# Minibinder variants against a PilZ domain-containing protein

A phenylalanine on a loop near the N terminus stood out in a site otherwise made largely of helices. The target was a PilZ domain-containing protein from Gammaproteobacteria, and the binder was a 64-residue minibinder. All structures and binding effects described here were computed, not measured.

Target sequence: MSQDAGQERRRFFRIDDEVAISYRVISNDEMTKADGLKRNEVEPASLANELEKMNEISRIHFRHVEKESPEVARYFSFIESKIDLLAHHIIMGTDELFVKTIQPVNISASGVSFSVNNALNAGDTVEIKFILTPSLTSIKTLSRVISCEPEGDQFKVAVEYSQLSDEDRDLLIRHIVKKQMNDMREQSD

Starting binder: MEELFEELVKKHKGGGEISEKDYRHMRFIFKEIVDFYLEQGIDPDKPKTQQLIDQNFKMFLRII

Here is the predicted structure of the unmutated complex.
Amino acid sequence: MSQDAGQERRRFFRIDDEVAISYRVISNDEMTKADGLKRNEVEPASLANELEKMNEISRIHFRHVEKESPEVARYFSFIESKIDLLAHHIIMGTDELFVKTIQPVNISASGVSFSVNNALNAGDTVEIKFILTPSLTSIKTLSRVISCEPEGDQFKVAVEYSQLSDEDRDLLIRHIVKKQMNDMREQSD
Amino acid sequence: MEELFEELVKKHKGGGEISEKDYRHMRFIFKEIVDFYLEQGIDPDKPKTQQLIDQNFKMFLRII
Repeated sequence: MSQDAGQERRRFFRIDDEVAISYRVISNDEMTKADGLKRNEVEPASLANELEKMNEISRIHFRHVEKESPEVARYFSFIESKIDLLAHHIIMGTDELFVKTIQPVNISASGVSFSVNNALNAGDTVEIKFILTPSLTSIKTLSRVISCEPEGDQFKVAVEYSQLSDEDRDLLIRHIVKKQMNDMREQSD
Repeated sequence: MEELFEELVKKHKGGGEISEKDYRHMRFIFKEIVDFYLEQGIDPDKPKTQQLIDQNFKMFLRII
């Protein structure tokens, strides 16, 4: 197995995923006034992002409990499942468009391709919000349309993120790795 | 596991300069791969598992 490293094309690792995704085209007037994110109210801290931080800590402690007292760990696992269920309902209830915007996408750390009902033009600036599953953490970023091609009754649009924060990039990388590792396990079984 | 991480970074990125941002992302990737096996109860120190970690690490380096 040999990979040609001599004429390497820029390569972005991409996965197929299902995410809630919505977009808004940003006009030139909006761009000149301020970035589009600052015209809205300051976005509140993401509940899902806070819970993800707590889950990282609790996972460490859970491994210790599981080793010492498996029966107790099993009971706490059940309690954590109830908490996760409640959190997901609260998060979903806060964003009414969430369920309606779930679709298959092809996503990477540098861009995403997804389906839209109206054609977009290459070079357009869009504000994209997408919610990763199952963590329900969200990413909101300005992006540039790279391509838009007809696909059945819709259009397949590819965009490249233009203002992705370091924190959001970390979330996306973690998500991509987790998703791909789980997918490979299911195929190997 | 720190020794394996440093070995893999050297193997797949060589001795060139690596930005602090890229190095941090490589550590995220490595940690997620190792945690995947730990969650399944698989010992990441086994030679067979380390070979799989190597292969996955190489594949995911394309993220950064």

That phenylalanine, Phe13, formed a hydrophobic surface with the target's Ile173, Val177 and Met181. Binder helices 2 and 3 covered it, and helix 2 also made salt bridges along its edges. Each mutant was made from and compared with the current lead, initially the starting binder.

## Around the target's Met181 and Arg185

Q40R, in helix 2, was predicted to be neutral and was not kept. The binder's Gln40 had only grazed the target's Arg185. Arginine packed against it but brought two positive charges together, and the effects may have cancelled.

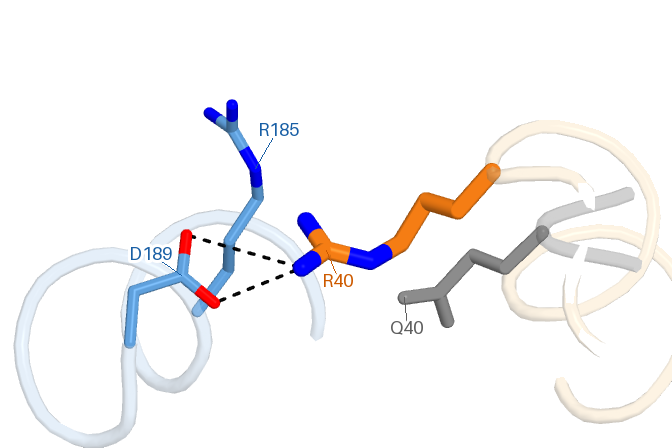
Q40R near the target's Arg185 and Asp189, with the old side chain gray, the new one orange and target residues blue. Dashes in these pictures mark polar contacts in a single prediction; some don't hold up in repeat predictions, and the text doesn't count them.

N56L, in helix 3, was predicted to impair binding and was dropped. Asn56 had rested on the target's Met181, whereas the mutant could not be placed reliably. Leucine ordinarily suits a methionine neighbor, so the contacts did not explain the loss.

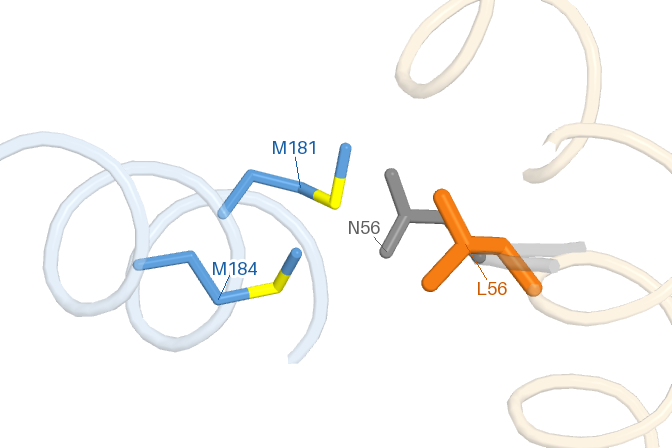
N56L beside the target's Met181 and Met184.

## Helix 2 along the target's Asp166 to Val177

E32D was computed to be strongly unfavorable. The binder's Glu32, though close to the target's like-charged Glu56, had made a salt bridge with Arg174 and packed against both Arg174 and Val177. No dependable pose emerged for the mutant. Aspartate keeps the charge but is one methylene shorter, so reach probably mattered.

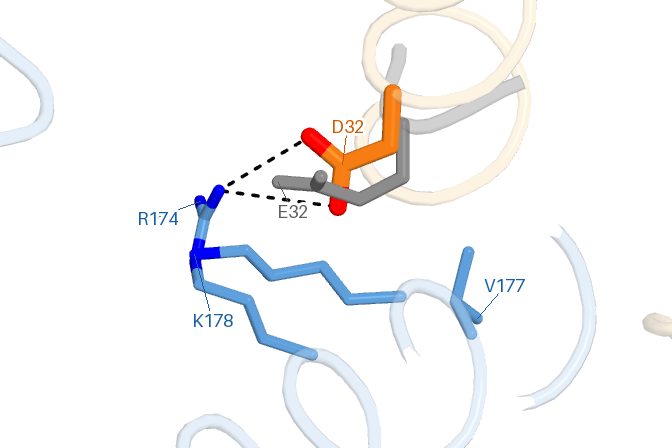
E32D with the target's Arg174, Val177 and Lys178.

The double mutant K21R/F28D was expected to hurt binding badly, and its placement was uncertain. Binder Lys21 had paired with the target's Asp166, and binder Phe28 had lain against Asp170. Replacing that ring with a carboxylate beside another acid seemed the likelier cause, although the edits were not tested separately.

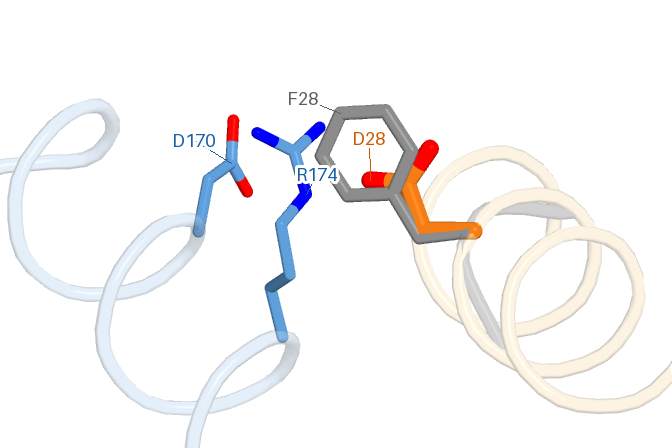
F28D, with the mutant laid onto the earlier design's pose, near the target's Asp170 and Arg174.

I29W was predicted to be highly deleterious. Ile29 had sat against the target's Ile173 and Val177, a good match of branched aliphatic side chains. The mutant had no convincing pose, perhaps because an indole was too bulky for that space.

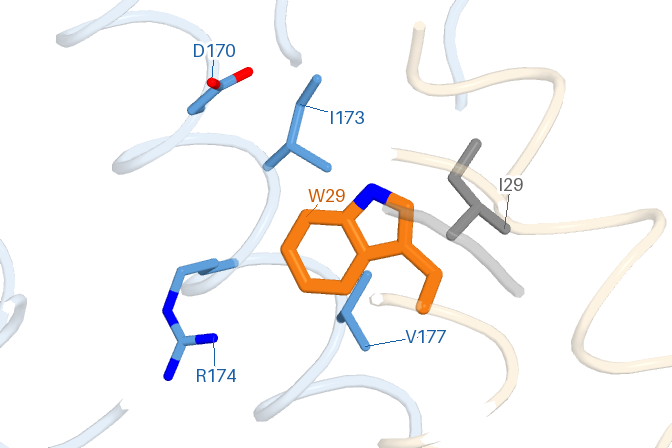
I29W among the target's Asp170, Ile173, Arg174 and Val177.

For K21N/R24K the prediction was neutral, and the starting binder remained the current lead. Lys24 preserved the salt bridge to the target's Asp170. Asn21 made no lasting contact, giving up the bridge to the target's Asp166 but also escaping the like charge of Arg169, possibly an even trade.

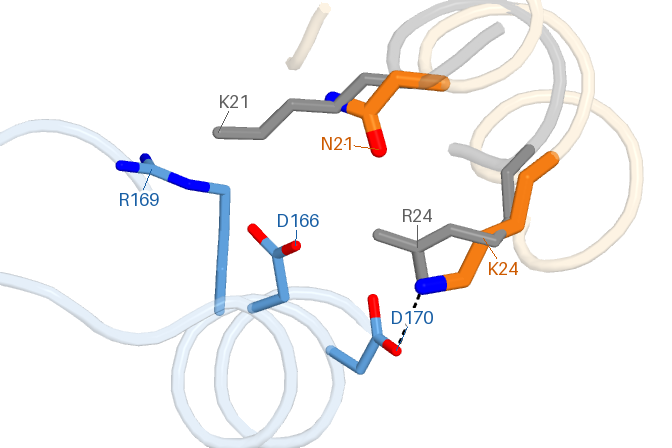
K21N/R24K facing the target's Asp166, Arg169 and Asp170.

## Helix 2 and the flanking arginines

E39D was predicted to improve binding, and this mutant became the current lead. Both glutamate and aspartate merely brushed the target's Arg59, so the local contacts offered no explanation. Elsewhere, the backbone of binder Ile63 gained a hydrogen bond to the target's Arg169, and binder Lys21 no longer sat close to that arginine.

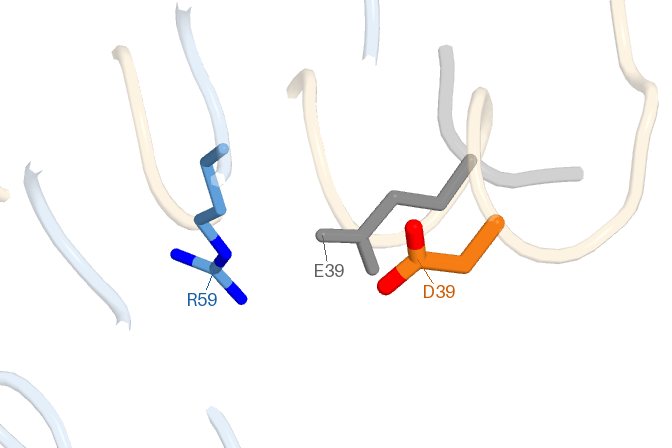
E39D next to the target's Arg59.

Adding G16Q/F28I was computed to be favorable, and both edits were carried forward. Binder position 16, in a loop, had no persistent target contact before or after. Ile28 packed against the target's Asp170 and Arg174, as Phe28 had in the current lead. Binder Ile29 regained contact with the target's Val177, while the Ile63 backbone hydrogen bond disappeared. A smaller residue at 28 may have let the helix settle, but neither edit could be credited alone.

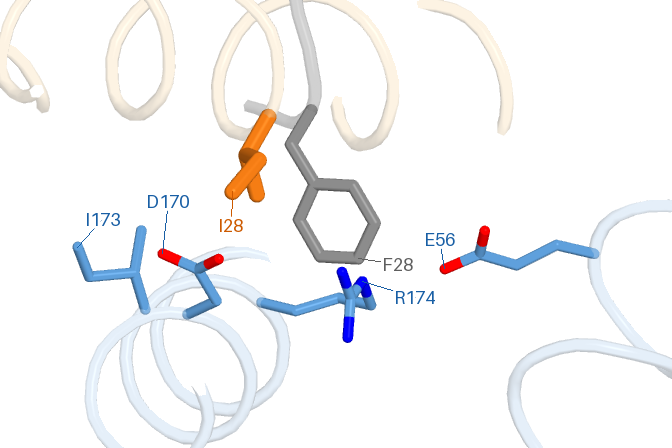
F28I with the target's Glu56, Asp170, Ile173 and Arg174.

F36R/D39S was predicted to impair binding severely and gave no trustworthy pose. In the current lead, Phe36 lay across the target's Met181, Asn182 and Arg185, and Asp39 by now formed salt bridges with the target's Arg59 and Arg63. The edits put a positive charge near Arg185 and removed the bridging acid, and either could have done the damage.

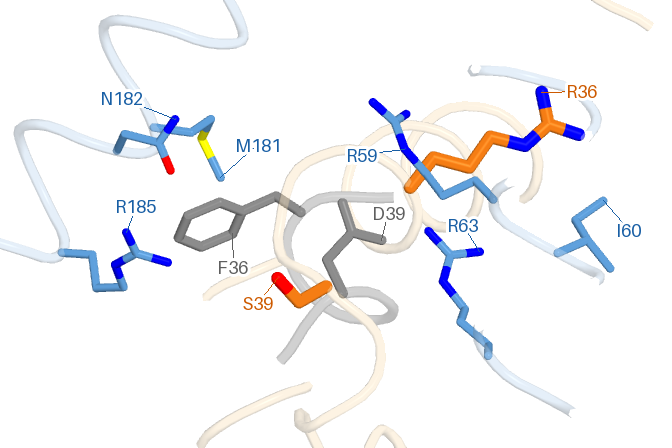
F36R/D39S, laid onto the earlier design's pose, with the target's Arg59, Arg63, Met181, Asn182 and Arg185.

## Helix 3 over the target's Phe13

M59R/F60W came out neutral in the prediction and was not adopted. At binder position 59, arginine kept methionine's contact with the target's Phe13 but lost Met184. Trp60, like Phe60, touched the target's Phe13, Val177 and Gln180, but it exchanged Met181 for Ile176 and hydrogen-bonded to Gln180. Gains and losses appeared to balance.

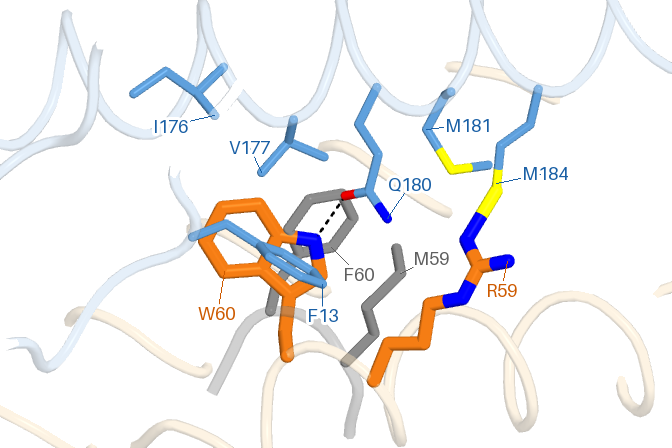
M59R/F60W against the target's Phe13, Ile176, Val177, Gln180, Met181 and Met184.

N56K/R62L was expected neither to help nor to hurt, so the current lead stood. Lys56 retained contact with the target's Met181 and also reached Met184, as its long aliphatic stem allows. Binder Arg62 had only skimmed the target's Arg11, Phe12 and Phe13, and leucine skimmed just the two rings, suggesting a peripheral position.

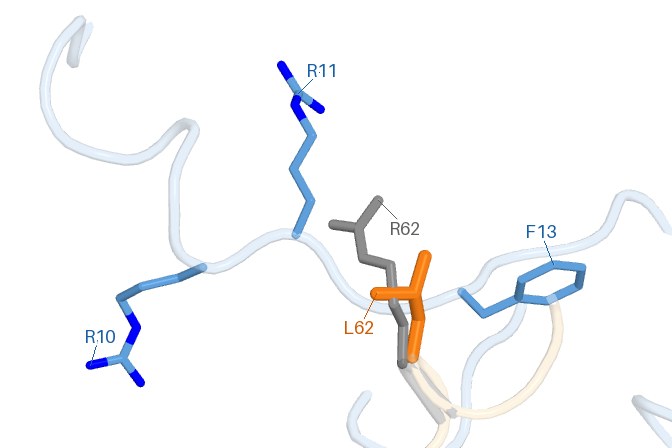
R62L near the target's Arg10, Arg11 and Phe13.

Q40F/I63L was computed to make little difference and was set aside. Phe40 turned a glancing contact with the target's Arg185 into packing. Leu63 stayed on the target's Phe13 but moved from Ile173 to Ile176, and binder Ile29 lost contact with Val177. Packing seemed to have been redistributed without net benefit.

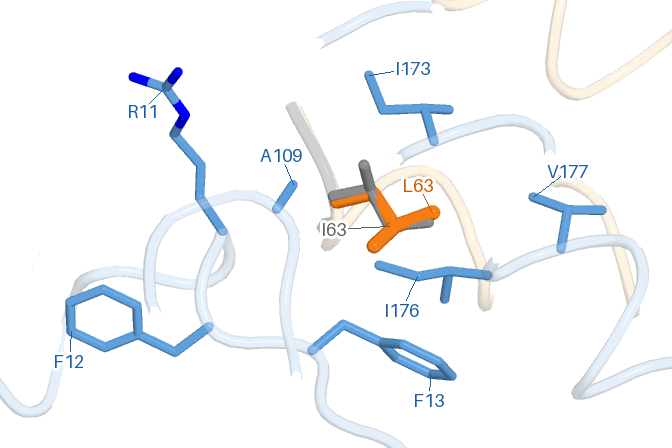
I63L with target residues including Phe12, Phe13, Ile173 and Ile176.

## Helix 2 at the target's Val177 and Arg63

I29Y/D39K was predicted to be strongly deleterious and could not be positioned with confidence. Ile29 had packed against the target's Val177, and tyrosine may have crowded that spot, as suspected for tryptophan. Lys39 reversed the charge that had paired with the target's Arg59 and Arg63. Either edit, or both, could have been responsible.

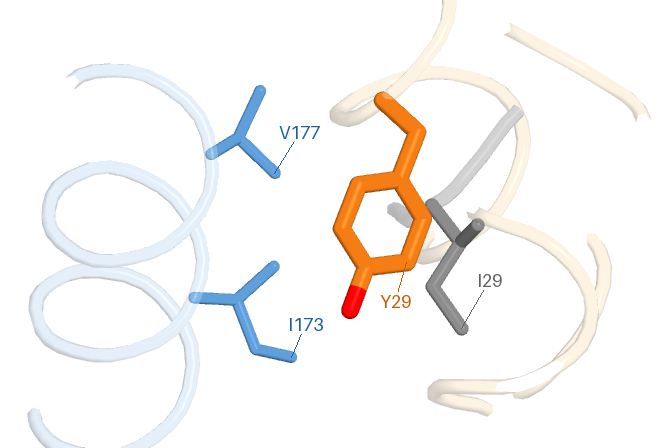
I29Y beside the target's Ile173 and Val177.

## Helix 3 from the target's N-terminal loop to Met181

E20P/I63S was predicted to be beneficial, and both edits entered the current lead. Neither glutamate nor proline at position 20, in helix 2, held a contact with the target. Ile63 had packed against the target's Phe13 and Ile173, whereas Ser63 lay along Arg11, Phe12 and Phe13 and made a backbone-to-backbone hydrogen bond with Phe12. Binder His25 also gained contact with Phe12. The smaller side chain plausibly let the main chains approach, though a contribution from proline could not be excluded.

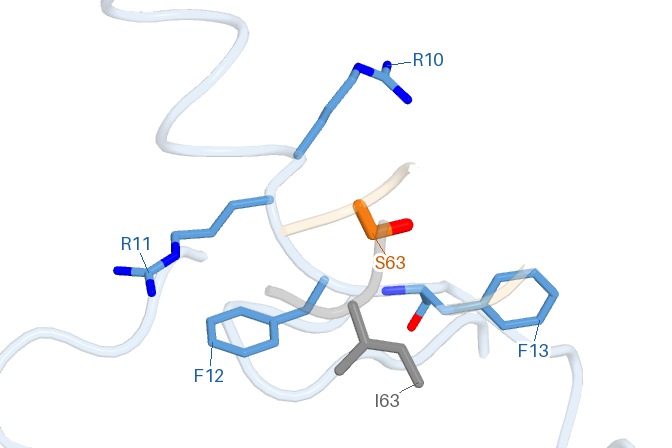
I63S, with the old binder laid onto the new pose, along the target's Arg10, Arg11, Phe12 and Phe13.

With N56D the computed effect was neutral, and the edit was not retained. Aspartate rested on the target's Met181 just as asparagine had. Binder Arg24 lost a salt bridge to the target's Asp166, and binder Asp39 lost its packing against Arg59, apparently at little cost.

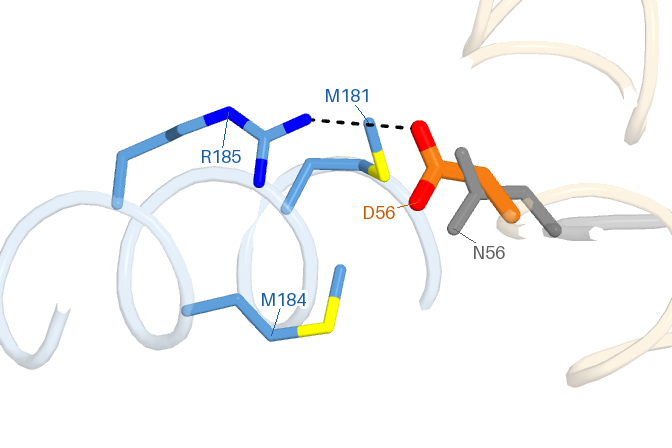
N56D with the target's Met181, Met184 and Arg185.

## The whole interface

The best design carried G16Q/E20P/F28I/E39D/I63S and was predicted to bind far better than the starting binder, with a confidently modelled interface.

Final binder: MEELFEELVKKHKGGQEISPKDYRHMRIIFKEIVDFYLDQGIDPDKPKTQQLIDQNFKMFLRSI

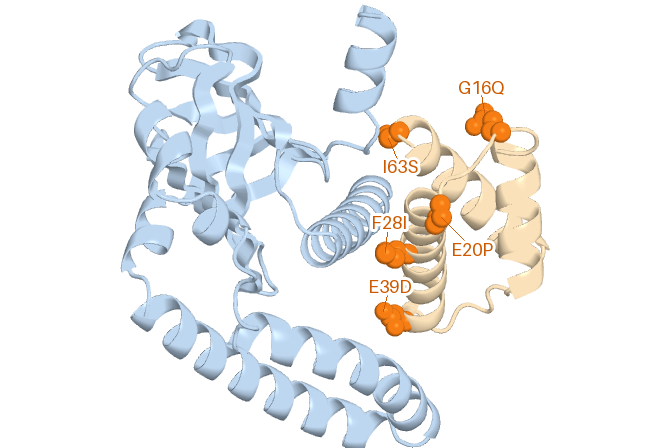
The final complex, with the target pale blue, the binder pale orange and side chains that differ from the start as orange spheres.

The predictions favored a hydrophobic center, with binder Ile28 and Ile29 over the target's Ile173 to Val177, Phe36 on Met181, and an aromatic residue at 60 against Phe13. Around it they favored acids facing the target's Arg59 and Arg63: a full-length glutamate at 32, the unvaried Asp35, and aspartate at 39. A basic residue at binder position 24 paired with the target's Asp170, and a small residue at 63 accompanied backbone pairing with the target's loop.

Binder positions 21, 40 and 62 appeared tolerant, and 56 accepted polar or charged side chains but not leucine. The predictions argued most clearly against shortening Glu32 or placing a large aromatic at 29. On the evidence of double mutants only, they also disfavored an acid at 28, arginine at 36 and loss of the acid at 39.